The target is the DUF6306 domain-containing protein from Pseudomonadaceae.

Target sequence: MNNNEREALIAAFNELLAAERAGAQVAAASLKEVQSEAQRSVLQQIHRGEADSCRRLRDCLLQMGAEPTRERGAFYEKCMAIPDLVERLKLVDRGQQWVIRKLEALLPQLGDPRLREEMEAVLVTHRDNSHDYAARAGQL

Starting minibinder sequence: MDEDEFEQKFFDLLLELQENGKSEAAARKFLKFAKENGNESQYYRAIMSIEMVFDEDVEDLLK

Backbone model:
């Protein structure tokens, strides 16, 4: 992997990490607004998946000798500007779908088996969580 | 402790931490819970959650 390819991959991992940090923080910040067990369960599942994804992305960046970002980007503020929790969760799920698309594009480019294994786990988690969200969305 | 019970208590403690801001007492309570009742991944999740509330490294803060 040449230096330009390495820098592009680091940038992609940090972009994903910022999104995952934002999603985890949105889920945590939304806890006080919960009005049902269905809403609480969705938030718990999202927070768990986003936090596990943060860990895996951080580990990948550290393996590459890169500094993991502490940024959460504009996504956190965009979500929290939506006052209705049900509507906010729709945007959060669009974020999960964005991660899925990014990983589907990224995975074929990953030659390192450790990086590939970690990102496959992130992809599976997001597919499962978005699928479970979609199945429950009408009941939120 | 089963996973559903862990998740409910985890989120109750996270809400408590958020409401108390940069409270070292709330953070220590949360870490103790996760260390005693969680696996390594769940403990990392607690550390990360506190770091996000405090906006700083927890390990240096809670020695």
């Amino acid at each position: 992997m040449n230096n330009n390819e390495r820098e592009a991959l680091i940038a992609a991992f940090n972009e994903l990490l910022a999104a995952e940090r934002a999603g985890a923080q949105v889920a945590a910040a939304s806890l006080k607004e919960v009005q049902s067990e269905a809403q609480r369960s969705v938030l718990q599942q999202i927070h768990r998946g986003e936090a596990d994804s943060c860990r895996r992305l951080r580990d990948c960046l550290l393996q590459m000798g890169a500094e993991p970002t502490r940024e959460r980007g504009a996504f956190y503020e965009k979500c929290m500007a939506i006052p209705d929790l049900v509507e906010r969760l729709k945007l959060v799920d669009r974020g999960q779908q964005w991660v899925i698309r990014k990983l589907e594009a990224l995975l074929p480019q990953l030659g390192d088996p450790r990086l590939r294994e970690e990102m496959e786990a992130v992809l599976v988690t997001h597919r499962d969580n978005s699928h479970d969200y979609a199945a429950r969305a009408g009941q939120l | 402790m089963d996973e559903d019970e862990f998740e409910q208590k985890f989120f109750d403690l996270l809400l408590e931490l958020q409401e108390n801001g940069k409270s070292e007492a709330a953070a220590r309570k949360f870490l103790k819970f996760a260390k005693e009742n969680g696996n390594e991944s769940q403990y990392y999740r607690a550390i990360m959650s506190i770091e996000m509330v405090f906006d700083e490294d927890v390990e240096d803060l809670l020695k």

All structures and binding changes described here are computational predictions, not experimental observations.

What does E7R+L14R, in the binder's first helix, do to the starting template? This variant is predicted to bind far worse. In the template, E7 forms a salt bridge with target R48, and L14 rests against target A28 and L31. The variant cannot be placed reliably, but the arginines probably bring repulsion to the first site and a charge to the nonpolar second.

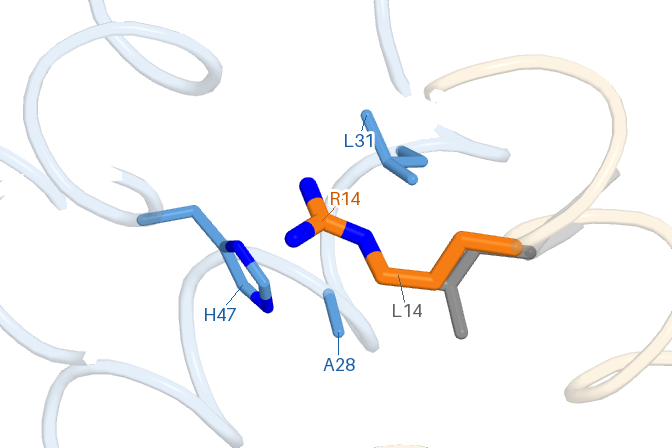
L14R, overlaid on the template's pose, near target A28, L31 and H47, with the old side chain gray, the new one orange and target residues blue. In every panel, a dashed line is a polar contact in that particular model; only those that persist from model to model count as bonds in the text.

How does S41M+R45K, in helix 3, compare with the template? It is expected to be a much weaker binder, and its position on the target is uncertain. S41 only grazes target D52 and R55, whereas R45 hydrogen-bonds to target H47 and lies along H47, R48 and A51. Lysine keeps the charge but may miss arginine's reach, and the larger methionine could also contribute.

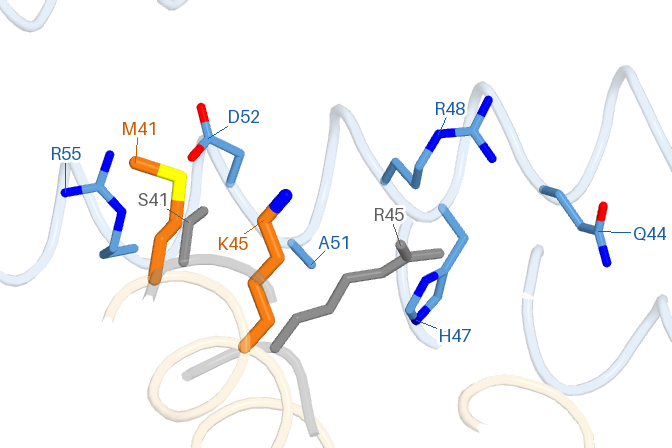
S41M+R45K beside target H47, R48, A51, D52 and R55.

What happens with F11H+Q18Y in helix 1? The pair is predicted to be strongly deleterious. F11 sits among target L31, L43, Q44 and H47, while Q18 hydrogen-bonds to the backbone of target A28. No dependable complex emerges, perhaps because histidine is too polar for the first site or tyrosine too bulky for the second.

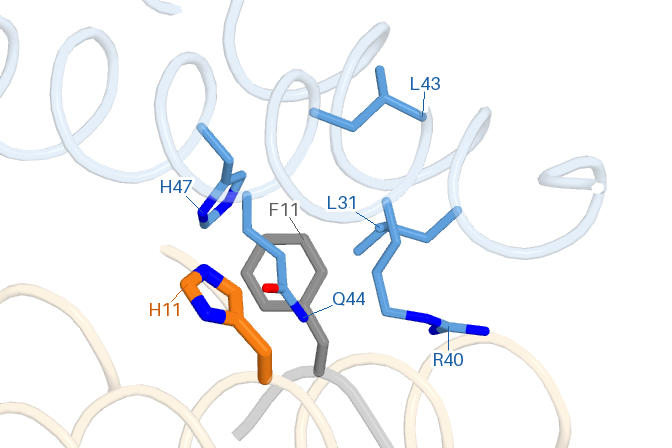
F11H among target L31, R40, L43, Q44 and H47.

And if helix 1 carries F11M+L14H? The variant is predicted to bind far worse. M11 keeps target L31 and Q44 but loses L43 and H47, suggesting that a flexible chain fills this site less well than a phenyl ring. H14 still meets target A28 and L31, though with a polar group. Elsewhere, binder S41 gains a hydrogen bond to target D52, and binder M52 trades target R21 for A28.

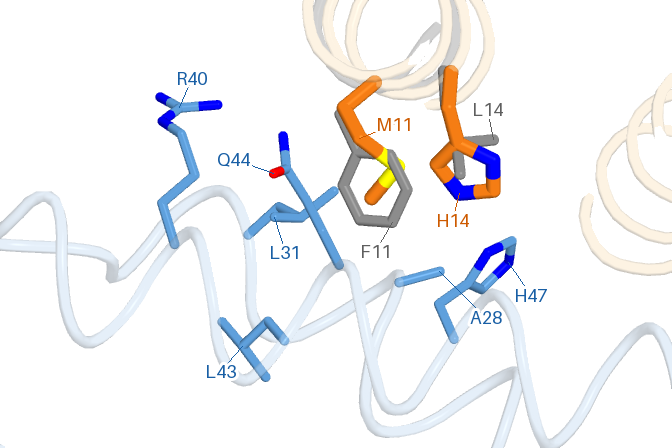
F11M+L14H with target A28, L31, L43, Q44 and H47.

What is the effect of F10Q+R45H, spanning helices 1 and 3? A much weaker binder is expected, with no trustworthy bound arrangement. F10 and R45 both lean on target H47 in the template. Replacing the phenyl ring with an amide and shortening the hydrogen-bond donor plausibly undermines that shared contact.

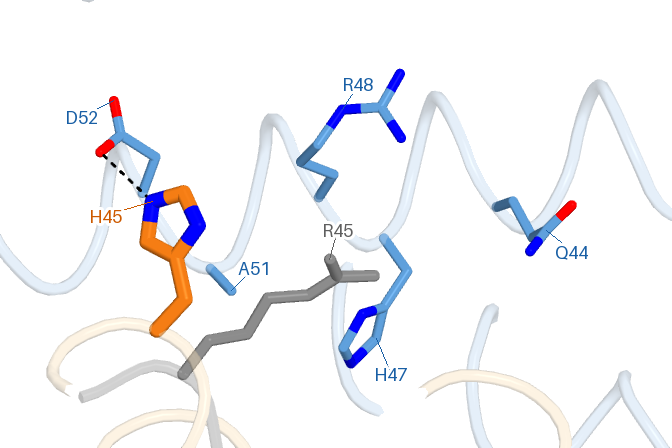
R45H near target H47, R48, A51 and D52.

How does E3D+L14M in helix 1 fare? It is predicted to bind worse. E3 only brushes target R48, and D3 has no lasting partner. M14 retains target A28 but not L31. Binder F11 also loses target L43, and binder R45 loses its hydrogen bond and packing with target H47, so even conservative mutations appear able to disturb other contacts.

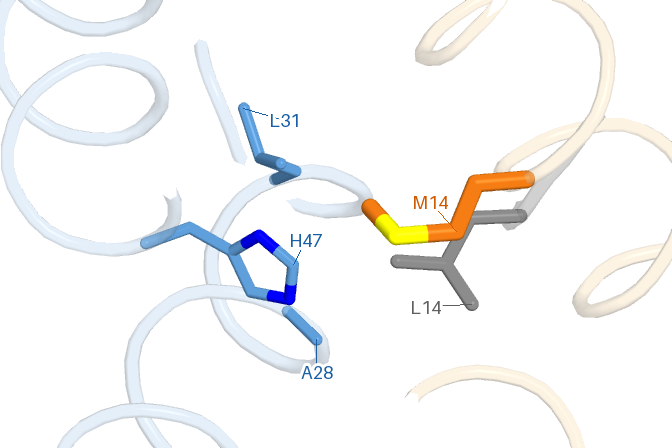
L14M beside target A28, L31 and H47.

What follows from D2T+Y44F, in the opening loop and helix 3? This variant is predicted to bind far better and becomes the template. Y44 touched target R55, while F44 nestles against C54, R55 and R58. Removing the hydroxyl may let the ring settle against the cysteine and the arginines' hydrocarbon stems. Binder E7 and Q8 gain contacts with target Q44 and R40, respectively, and binder S41 hydrogen-bonds to target D52. Position 2 has no stable contact before or after, making Y44F the likelier cause, although it is not tested alone.

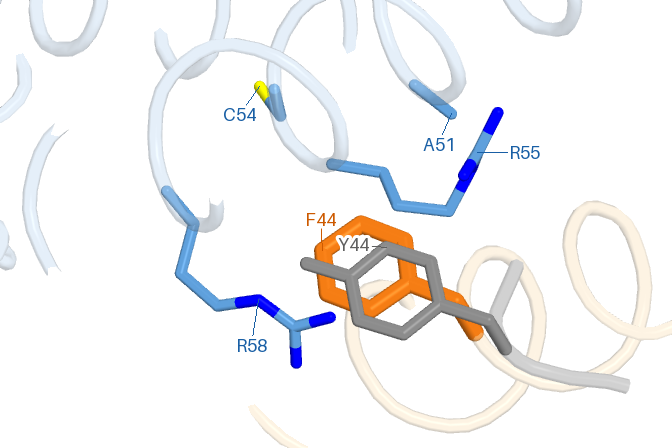
Y44F with target A51, C54, R55 and R58.

What does L14I+Q42S, in helices 1 and 3, do to this template? The combination is predicted to be strongly deleterious. Position 14 switches from target A28 to L31, and position 42 gives up a marginal contact with target R48. Binder E7, Q8 and F10 lose their packing against target Q44, R40 and H47, respectively. Isoleucine branches close to the backbone, which might shift how helix 1 sits.

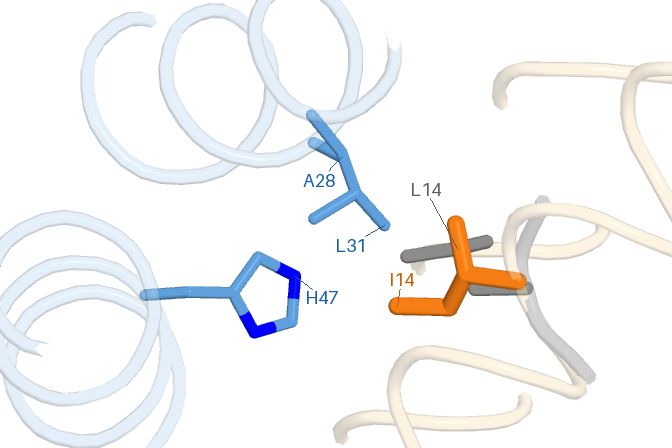
L14I near target A28, L31 and H47.

Where does S41A+M48L in helix 3 lead? It is expected to be a stronger binder, and both mutations join the template. A41 stays against target R55 but cannot keep serine's hydrogen bond to target D52. L48 covers target A51 and C54, as methionine did, while binder E7 loses target Q44. These contacts do not explain the gain. Alanine's preference for helices and leucine's lower flexibility are possible reasons.

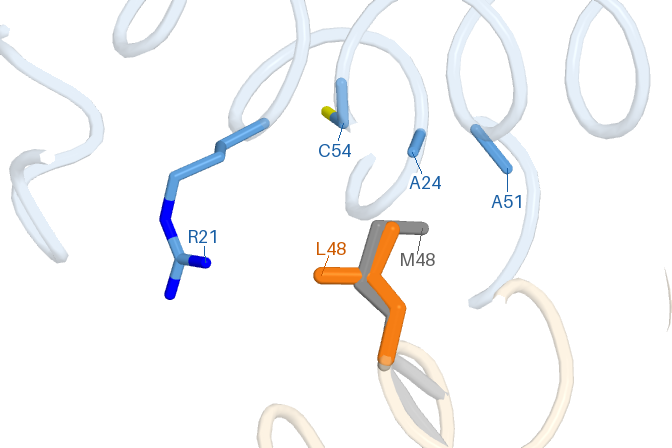
M48L among target R21, A24, A51 and C54.

How about E7D+A41M, in helices 1 and 3? This variant is predicted to bind worse. D7 preserves the salt bridge to target R48, and M41 touches target D52 as well as R55. Binder E40 and D57 even add salt bridges to target R55 and R70, respectively. The contacts leave the decline unexplained, though aspartate is generally less comfortable in a helix than glutamate.

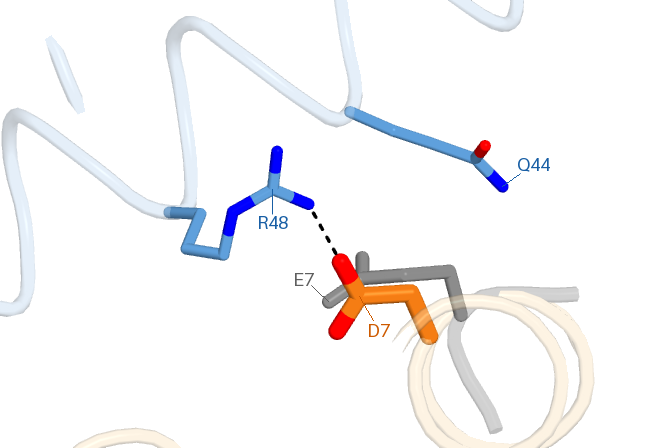
E7D beside target Q44 and R48.

What if helix 3 takes A41E+L48Y? The result is expected to be a far weaker binder. E41 loses alanine's contact with target R55 and puts a negative charge near target D52, which probably repels it. Y48 leaves target A51 for R55 and R58, keeping C54 and hydrogen-bonding to R58. Despite some new contacts elsewhere, binder Q8, F10 and F11 lose interactions, hinting that the interface shifts to accommodate the pair.

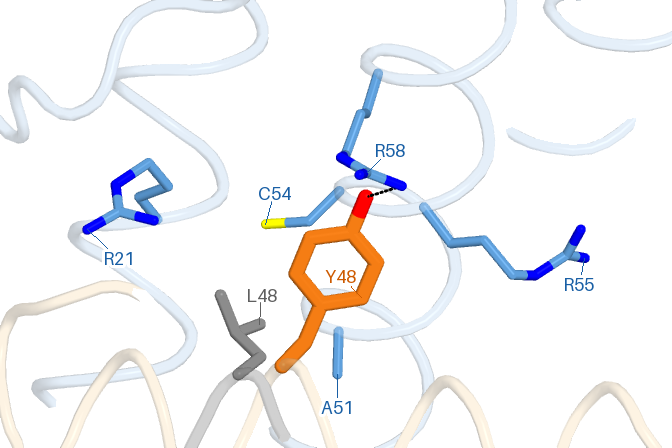
L48Y with target A51, C54, R55 and R58.

How does binding respond to F44E+R45D in helix 3? These mutations are predicted to be strongly deleterious, and no reliable placement is found. Acids might seem suited to the nearby target arginines. However, they remove the ring lying against target C54, R55 and R58 and the donor to target H47, so fit seems to matter more here than opposite charge.

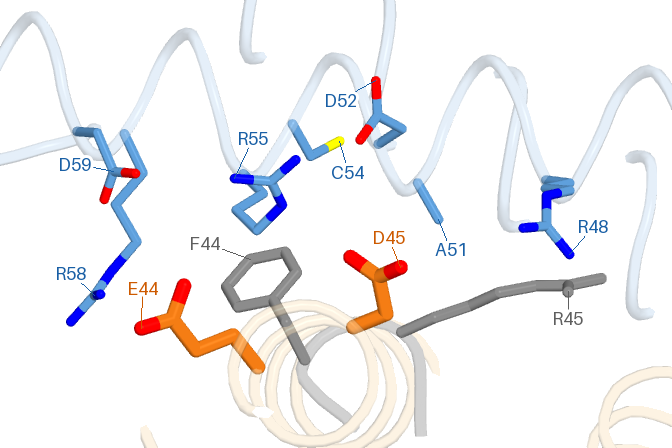
F44E+R45D near target R48, D52, C54, R55 and R58.

What comes of E7I+A41E, across helices 1 and 3? The variant is predicted to bind much worse. Isoleucine cannot maintain E7's salt bridge with target R48, and glutamate replaces the small alanine beside target R55. The bound geometry is unresolved, but E41 may again be repelled by target D52.

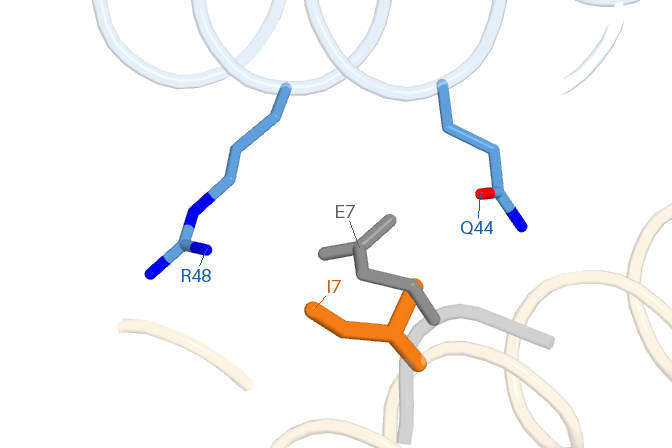
E7I next to target Q44 and R48.

What happens when F44Y+L48M restores two starting residues in helix 3? A weaker binder is expected. Y44 keeps target R55 and R58 but loses C54, while M48 contacts target A51 and C54 just as leucine does. The salt bridge to target R70 passes from binder E51 to D57. This supports the F44 and L48 pair without separating their contributions.

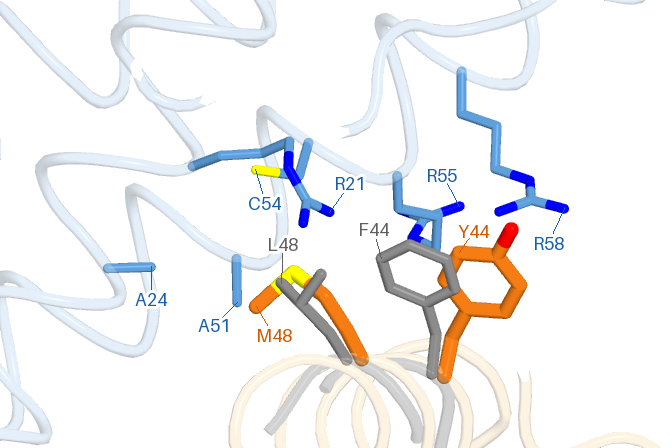
F44Y+L48M beside target A51, C54, R55 and R58.

How does F44L+D57S, in helix 3 and the following loop, compare? It is predicted to be strongly deleterious. L44 reaches target R55 but no longer C54 or R58, and position 57 only skims target R70 either way. Some contacts form elsewhere, but binder Q8, F10 and F11 lose others. Leucine probably lacks the broad face that position 44 needs.

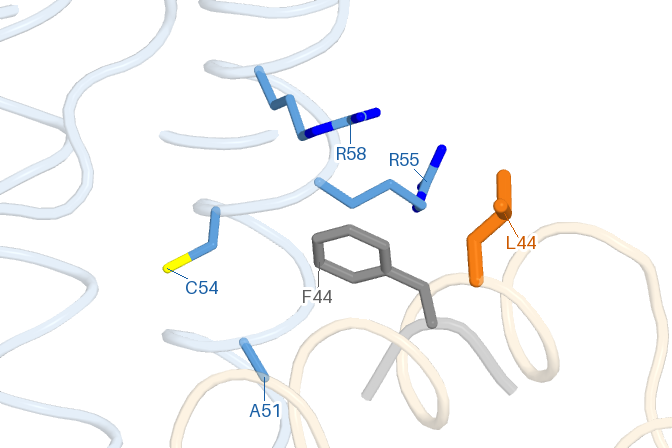
F44L among target A51, C54, R55 and R58.

What does F44T+L48Y do in helix 3? This variant is predicted to bind far worse. T44 keeps only target R55. Y48 covers target C54 and R58 but abandons A51, so a ring here apparently cannot stand in for F44. Binder Q8 and D12 also lose their polar links to target R40, and binder F11 loses target L43.

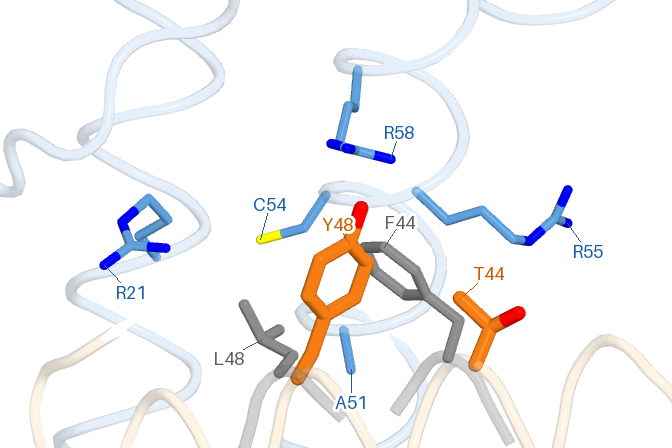
F44T+L48Y with target A51, C54, R55 and R58.

The best design overall carries D2T+S41A+Y44F+M48L. It has a confidently modelled interface and is predicted to bind far better than the start.

Final sequence: MTEDEFEQKFFDLLLELQENGKSEAAARKFLKFAKENGNEAQYFRAILSIEMVFDEDVEDLLK

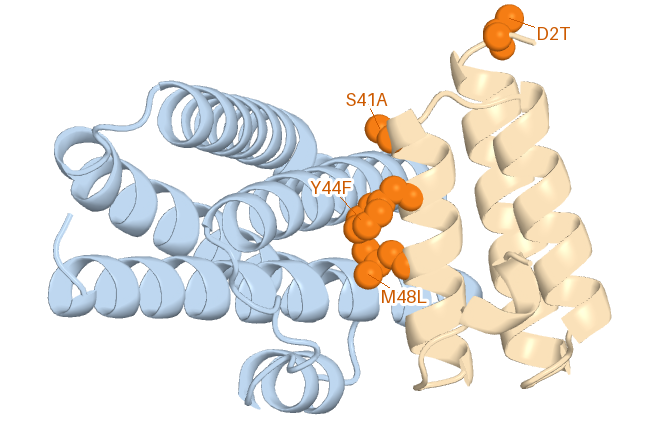
The final complex, with the target pale blue, the binder pale orange and side chains that differ from the start as orange spheres.

The predictions favor a binder that lays nonpolar side chains from two helices against this target. On helix 1, that means F10 against target H47, F11 among target L31, L43, Q44 and H47, and leucines 14 and 15 along target A28, L31 and K32. On helix 3, they favor a small alanine at 41, phenylalanine at 44 against target C54, R55 and R58, and leucine at 48 over target A51 and C54. Binder M52 adds contact with target R21 and Q25.

Polar links complete the favored interface: binder R45 hydrogen-bonds to target H47, and binder Q18 to the backbone of target A28, while binder E7, D12 and E51 pair with target R48, R40 and R70, respectively. Because the mutations come in pairs, individual preferences remain inferences. With that caution, the predictions argue against replacing F11, L14 or R45, putting glutamate at 41, removing the ring at 44, or enlarging position 48 to tyrosine.